Minibinder variants against phenylacetate-CoA oxygenase subunit PaaJ

The target was phenylacetate-CoA oxygenase subunit PaaJ from Bacteroidota: MDTIKAIYASLEKVMDPEIPVLNVLEMGMITDVQQDEKGIHIKMIPTFSACPAISVIRQSISDTVSKDLHLPVEVSVDAAIQWNSNRLTETAKEKLRGFGIAAPPVHHGEIEADMLLHVTCPHCGSDNTFMRSPFGATLCRAMHFCRQCGMMFEQFKPLT

The starting minibinder was: NMTEPEVRRDFLRRAGDLARQLDAALKRAGGQPTPEVKRLLRQIFRLFAEYNRLMHAHAVANQ

Modelled complex:
Amino acid sequence: MDTIKAIYASLEKVMDPEIPVLNVLEMGMITDVQQDEKGIHIKMIPTFSACPAISVIRQSISDTVSKDLHLPVEVSVDAAIQWNSNRLTETAKEKLRGFGIAAPPVHHGEIEADMLLHVTCPHCGSDNTFMRSPFGATLCRAMHFCRQCGMMFEQFKPLT
Amino acid sequence: NMTEPEVRRDFLRRAGDLARQLDAALKRAGGQPTPEVKRLLRQIFRLFAEYNRLMHAHAVANQ
Repeated sequence: MDTIKAIYASLEKVMDPEIPVLNVLEMGMITDVQQDEKGIHIKMIPTFSACPAISVIRQSISDTVSKDLHLPVEVSVDAAIQWNSNRLTETAKEKLRGFGIAAPPVHHGEIEADMLLHVTCPHCGSDNTFMRSPFGATLCRAMHFCRQCGMMFEQFKPLT
Repeated sequence: NMTEPEVRRDFLRRAGDLARQLDAALKRAGGQPTPEVKRLLRQIFRLFAEYNRLMHAHAVANQ
């Protein structure tokens, strides 16, 4: 297995502390992976509410990858790329829906109100839903109600 | 320049105020997407985008 592939395999084990079913790759937090004679160099970006957790996540990346690869690991924040919700992978969106969380739609640099107001229920697939609150379990979520099946559900909000 | 805790506190205050306004507007609208509801949602997302930008800049500066 080439070293870059092994680093990515290791990164699959590093879970997001707020959404633990998703790893850092599925969250779109990894922006660059390189190896040189000094070791492994990983660039990452925090999600919207991750600032207090960023040192925890950076340490988890460093610990996990260095343990698996037996090489020094440096983790830095990528200044050139800001996280946005389009960075969630299709696998991440499938996992969110499987956990009863409506995934964010793809946006084009602006968030339209309809993206928040017209949400498909992840439990029954009905579009007959409405927003109950702009906040859910975290700032990144919103709370909705499905009129078809009667379930409350969270939406992972789109973000630019 | 505001510190990270000051930026976060200001954001939470402003977000809470907009959330209260949106909750009231949703109640008046019976869940319908009125112009008032849409306006408040736009304000909330602009605030979130601003905070996202500031937190990224803070993370870069303090790595």

All structures and binding changes here came from computational prediction, not measurement.

In the first step, the A19F+H56V variant was predicted to bind far less tightly than the parent, here the starting design. Binder A19, on helix 1, had rested against target F135, while H56, on helix 2, had hydrogen-bonded to the backbone of target D78 and I81. The variant could not be placed reliably on the target. Crowding at position 19 and lost contacts at 56 were both plausible causes, and the pair was dropped.

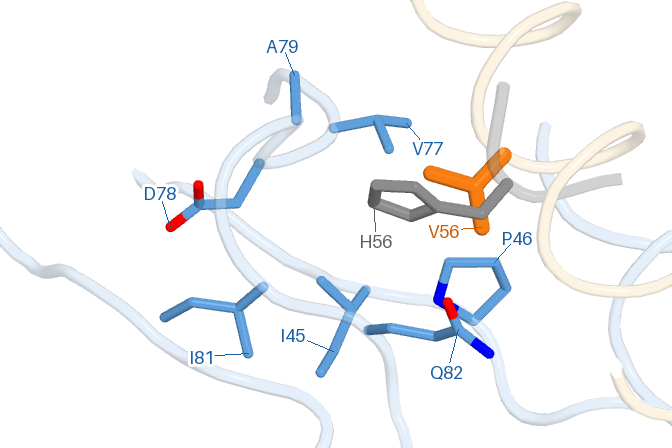
H56V near target D78, A79, I81 and Q82, with the old side chain gray, the new one orange and target residues blue. The close-ups each come from a single predicted structure, whose polar contacts are dashed; a bond that most other predictions lack is treated as absent in the text.

G30D+P33A against the parent was a tie in predicted binding. Both binder positions lay in the loop between the helices. D30 lost the glycine's glancing contact with target R147, and A33 grazed target L117 as the proline had. Little was at stake in those contacts, and the parent stayed, as it did after any tie.

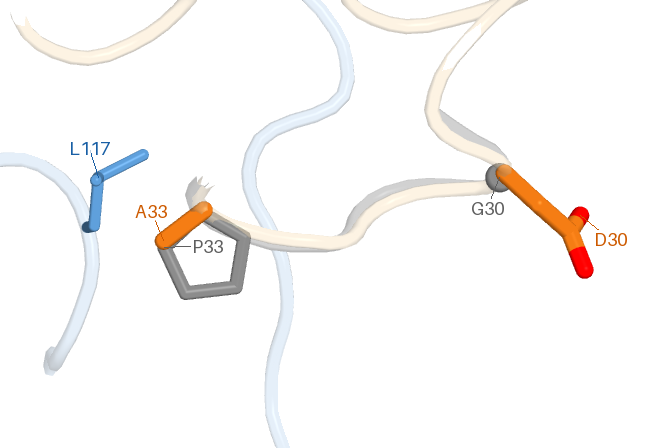
G30D+P33A, with target L117.

Introducing L12F+Y51F left the binder's predicted affinity about the same. F12 took over the leucine's contact with target L139, and F51 still lay against target F48. Both sites kept their nonpolar packing, and the tyrosine hydroxyl appeared dispensable, at least in this pairing.

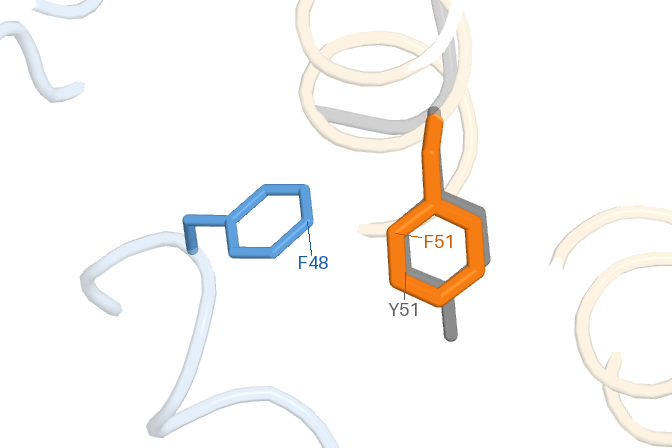
Y51F beside target F48.

The binder bearing H56F performed much like the parent in the prediction. Phenylalanine gave up the histidine's hydrogen bonds, but still packed against target A79, I81 and Q82 and also reached P46. Nearby, binder N52 lost its hydrogen bond to target W83. A ring filling this site seemed to matter more than those polar contacts.

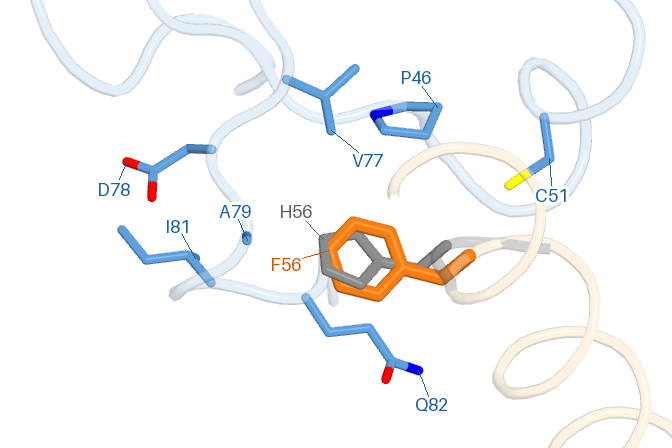
H56F among target P46, A79, I81 and Q82.

The modelled complex with the L22I+L41F variant was about as tight as the parent's. Binder L22 had packed against target P134, whereas I22 only brushed M131. On helix 2, F41 covered the same target patch as the leucine, made of A113, L116, L117 and M131. That nonpolar surface apparently had room for a ring.

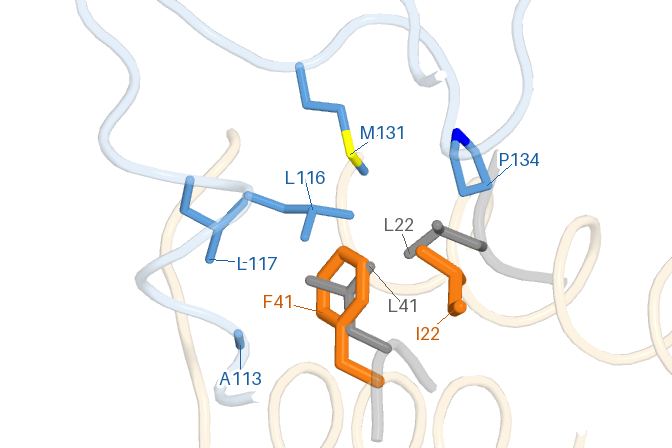
L22I+L41F, with target A113, L116, L117, M131 and P134.

D23N+N52V versus the parent came out even in computed binding. N23 only skimmed target R132, S133 and P134. Valine could not make the hydrogen bonds from binder N52 to the backbone of target W83 and T160, but stayed against target F48 and L159. Packing shifted elsewhere, and gains such as binder A15 on target F135 may have offset the losses.

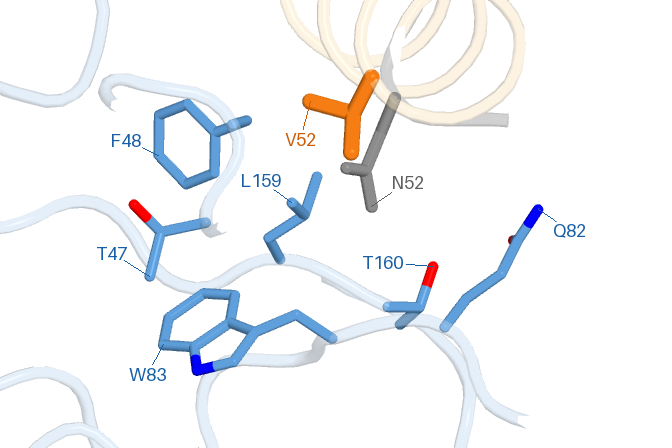
N52V near target F48, Q82, W83, L159 and T160.

Putting A19S into the binder left its expected affinity essentially unchanged. Serine sat against target F135 just as alanine had, probably because it was nearly as small.

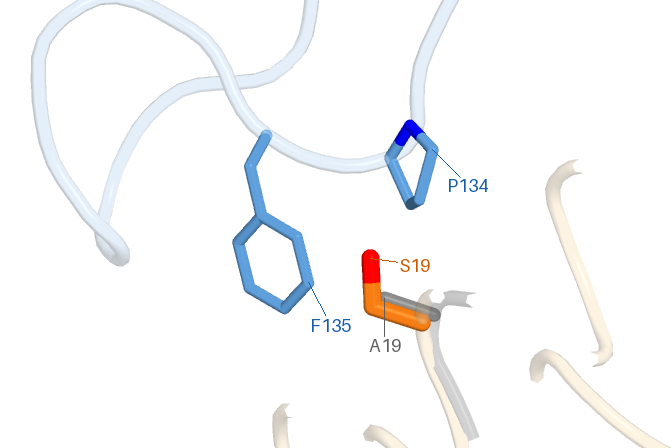
A19S beside target P134 and F135.

The binder bearing G31Y was predicted to outperform the parent. The loop glycine had scarcely reached target F130, whereas tyrosine packed against both F130 and R132 on a target strand. An aromatic ring can lie against another ring or along an arginine, and this added buried surface probably explained the gain. The variant became the parent.

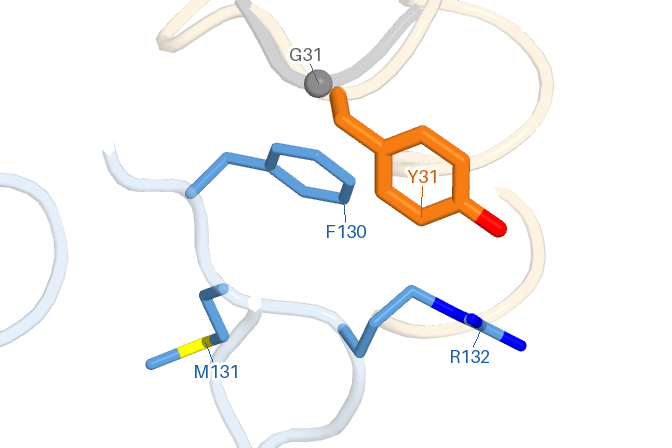
G31Y with target F130, M131 and R132.

The L41I variant was computed to bind about as tightly as this new parent. Isoleucine kept the contacts with target A113, L117 and M131 and added L116, so the patch seemed to accept either isomer. Leucine was retained.

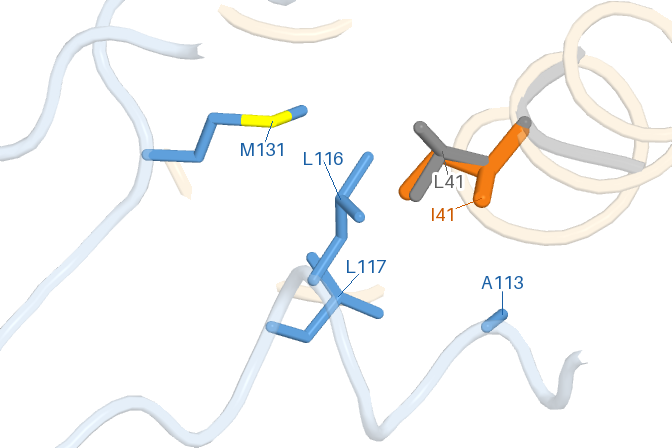
L41I against target A113, L116, L117 and M131.

Between Y51K and the parent, predicted binding was a draw. Lysine still packed against target F48, presumably through its aliphatic stem, and added a hydrogen bond to that residue's backbone. The bond may simply have made up for losing the ring.

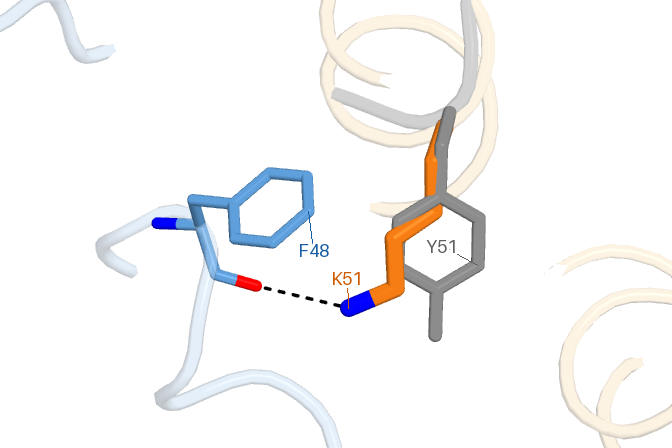
Y51K next to target F48.

Introducing F11A decreased the binder's predicted affinity. The phenylalanine on helix 1 had bridged target F48 and L139, and alanine kept no lasting contact with the target. A methyl group was probably too short to cover these hydrophobic side chains, and F11 stayed.

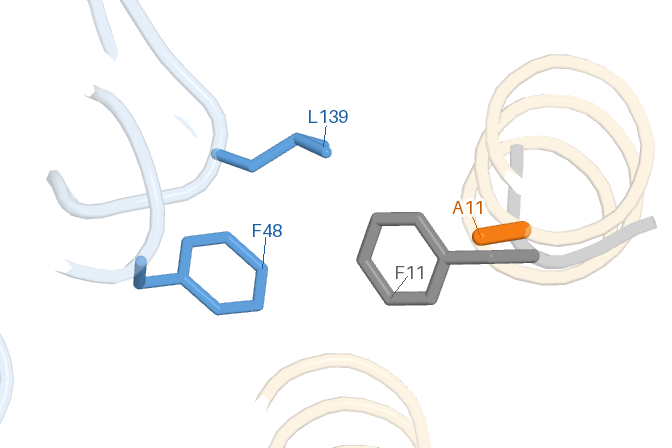
F11A with target F48 and L139.

The binder carrying L26Q+Q63L performed like the parent in the model. Q26 exchanged the leucine's packing on target M131 for a hydrogen bond to its backbone. At the binder's C terminus, L63 lost the glutamine's packing on target S76 and V77 and its hydrogen bond to V77. Either these changes mattered little or they cancelled.

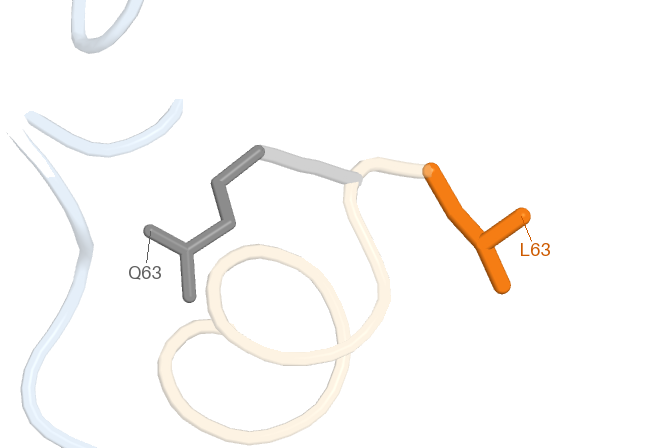
Q63L, with the old binder laid onto the new pose and no target residue near enough to draw.

The complex with the F45I variant was predicted to be tighter than the parent's. In the parent, binder F45 on helix 2 had packed only against target I111, while isoleucine engaged both I111 and L116. The smaller, branched side chain probably fitted these aliphatic residues better than a flat ring did. The replacement was carried forward alongside G31Y.

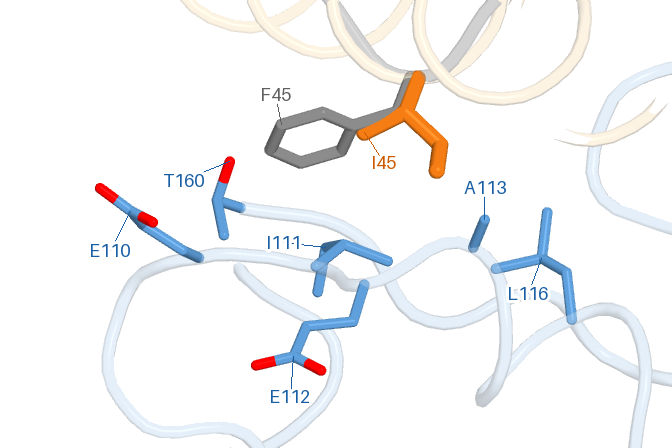
F45I near target I111, A113 and L116.

A15F+Q63Y against that parent gave neither side a predicted advantage. F15 kept the alanine's contact with target F135 and reached L139, but binder F11 lost target L139 and binder F48 lost target F135. The new ring may therefore have merely displaced its neighbours. Y63 left target S76 and V77 and made a backbone hydrogen bond to target R58.

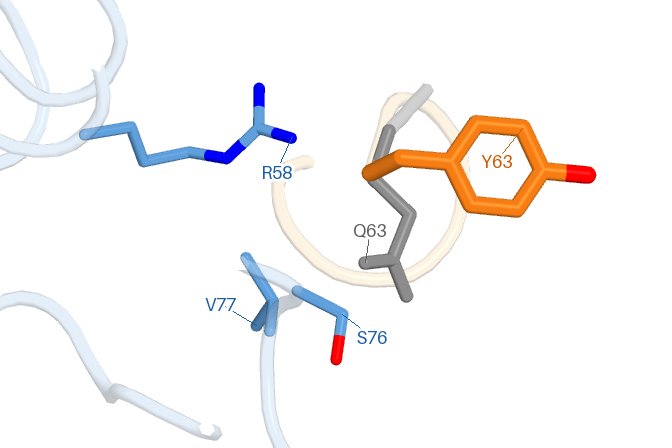
Q63Y with target R58, S76 and V77.

Introducing V7T+L22A increased the computed affinity. Binder position 7 had no stable target contact before or after, and A22 packed against target P134 as leucine had. Elsewhere, binder D23 gained a hydrogen bond to target S133, and binder P33 and I44 settled onto target L117 and P134, respectively, though binder L41 lost target A113. The smaller residue at 22 may have allowed a closer approach, but neither replacement was tested alone. Both passed into the parent.

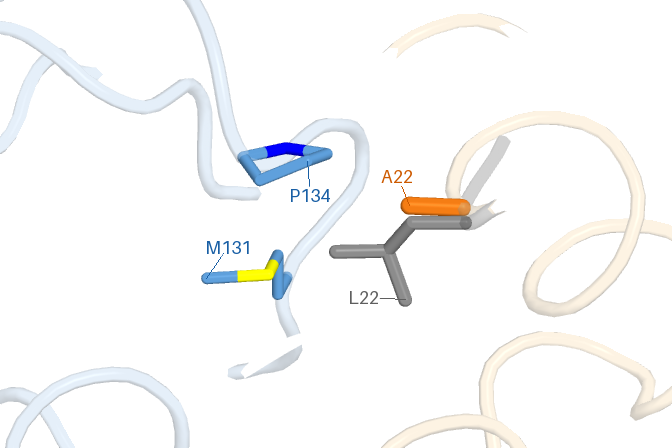
L22A beside target M131 and P134.

The binder bearing I45D underperformed the parent in the prediction. Aspartate kept the contact with target I111 but lost L116, and the salt bridge from binder K38 to target D114 disappeared, along with some packing further away. Placing a carboxylate against a hydrophobic patch was probably costly, and isoleucine was kept.

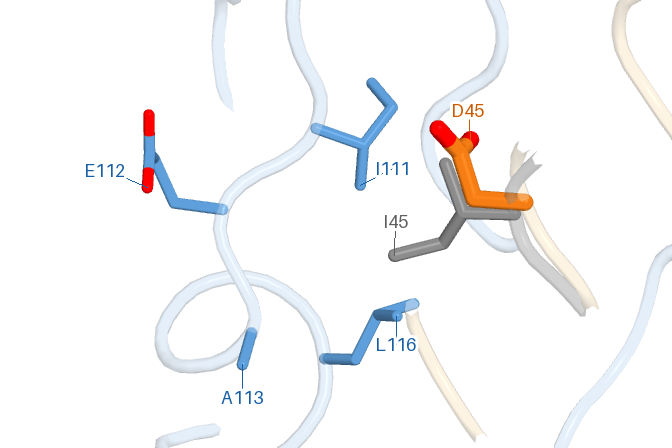
I45D near target I111, E112, A113 and L116.

The P33V variant was expected to bind about as tightly as the parent. Valine rested on target L117 as proline had, and binder L41 regained target A113. The loop did not appear to need proline's rigidity to hold its contact.

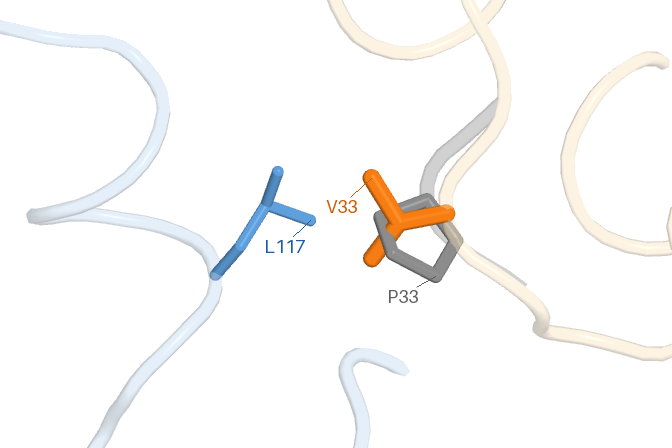
P33V beside target L117.

Q32Y+H56W versus the parent was a tie in modelled binding. Y32 lost the glutamine's marginal contact with target R147. W56 reproduced the histidine's packing and its hydrogen bonds to the backbone of target D78 and I81. Together with H56F, this suggested a site that accepted rings of different sizes.

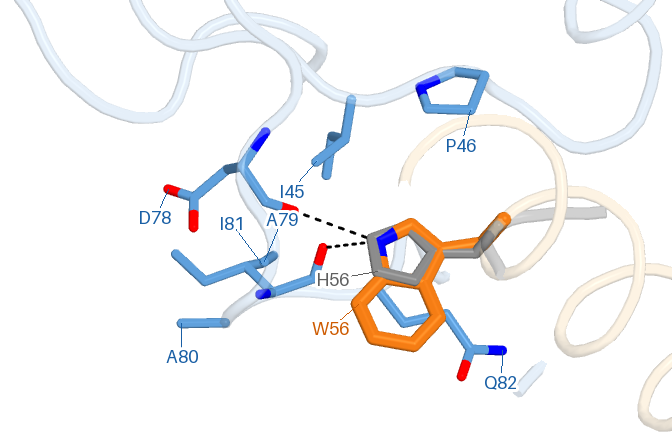
H56W among target D78, A79, I81 and Q82.

The best design overall carried V7T+L22A+G31Y+F45I and was predicted, with a confidently modelled interface, to bind far better than the start: NMTEPETRRDFLRRAGDLARQADAALKRAGYQPTPEVKRLLRQIIRLFAEYNRLMHAHAVANQ

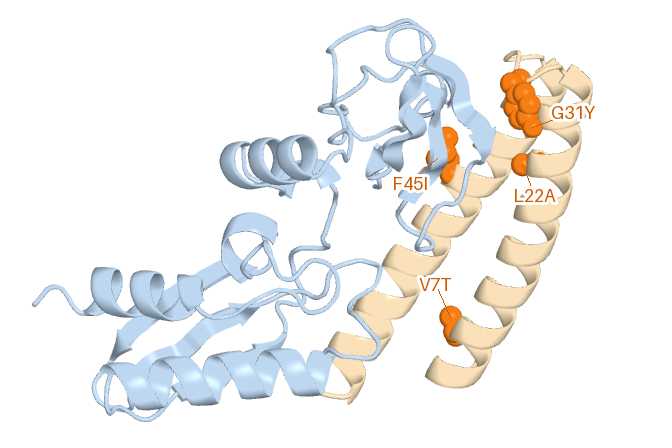
The final complex, with the target pale blue, the binder pale orange and the side chains that differ from the start as orange spheres.

The predictions favored a largely hydrophobic interface with side chains sized to each site. The clearest preferences were a large nonpolar residue at binder 11 for target F48 and L139, tyrosine at 31 for target F130 and R132, and isoleucine at 45 for target I111 and L116. Small residues suited binder 19 and 22, facing target F135 and P134, although the case against bulk there came from paired replacements. Binder 41 accepted leucine, isoleucine or phenylalanine, and 56 accepted each ring tried. Binder F48, lying against target F48, F135 and L139, and binder K38, paired with target D114, also belonged to the interface but were never varied.

Individual hydrogen bonds from binder 52, 56 and 63 could be lost with little net predicted effect, and positions 33 and 51 were permissive. What the predictions argued against was trimming position 11 to alanine, putting a negative charge at 45, and combining a bulky residue at 19 with a small, ringless one at 56.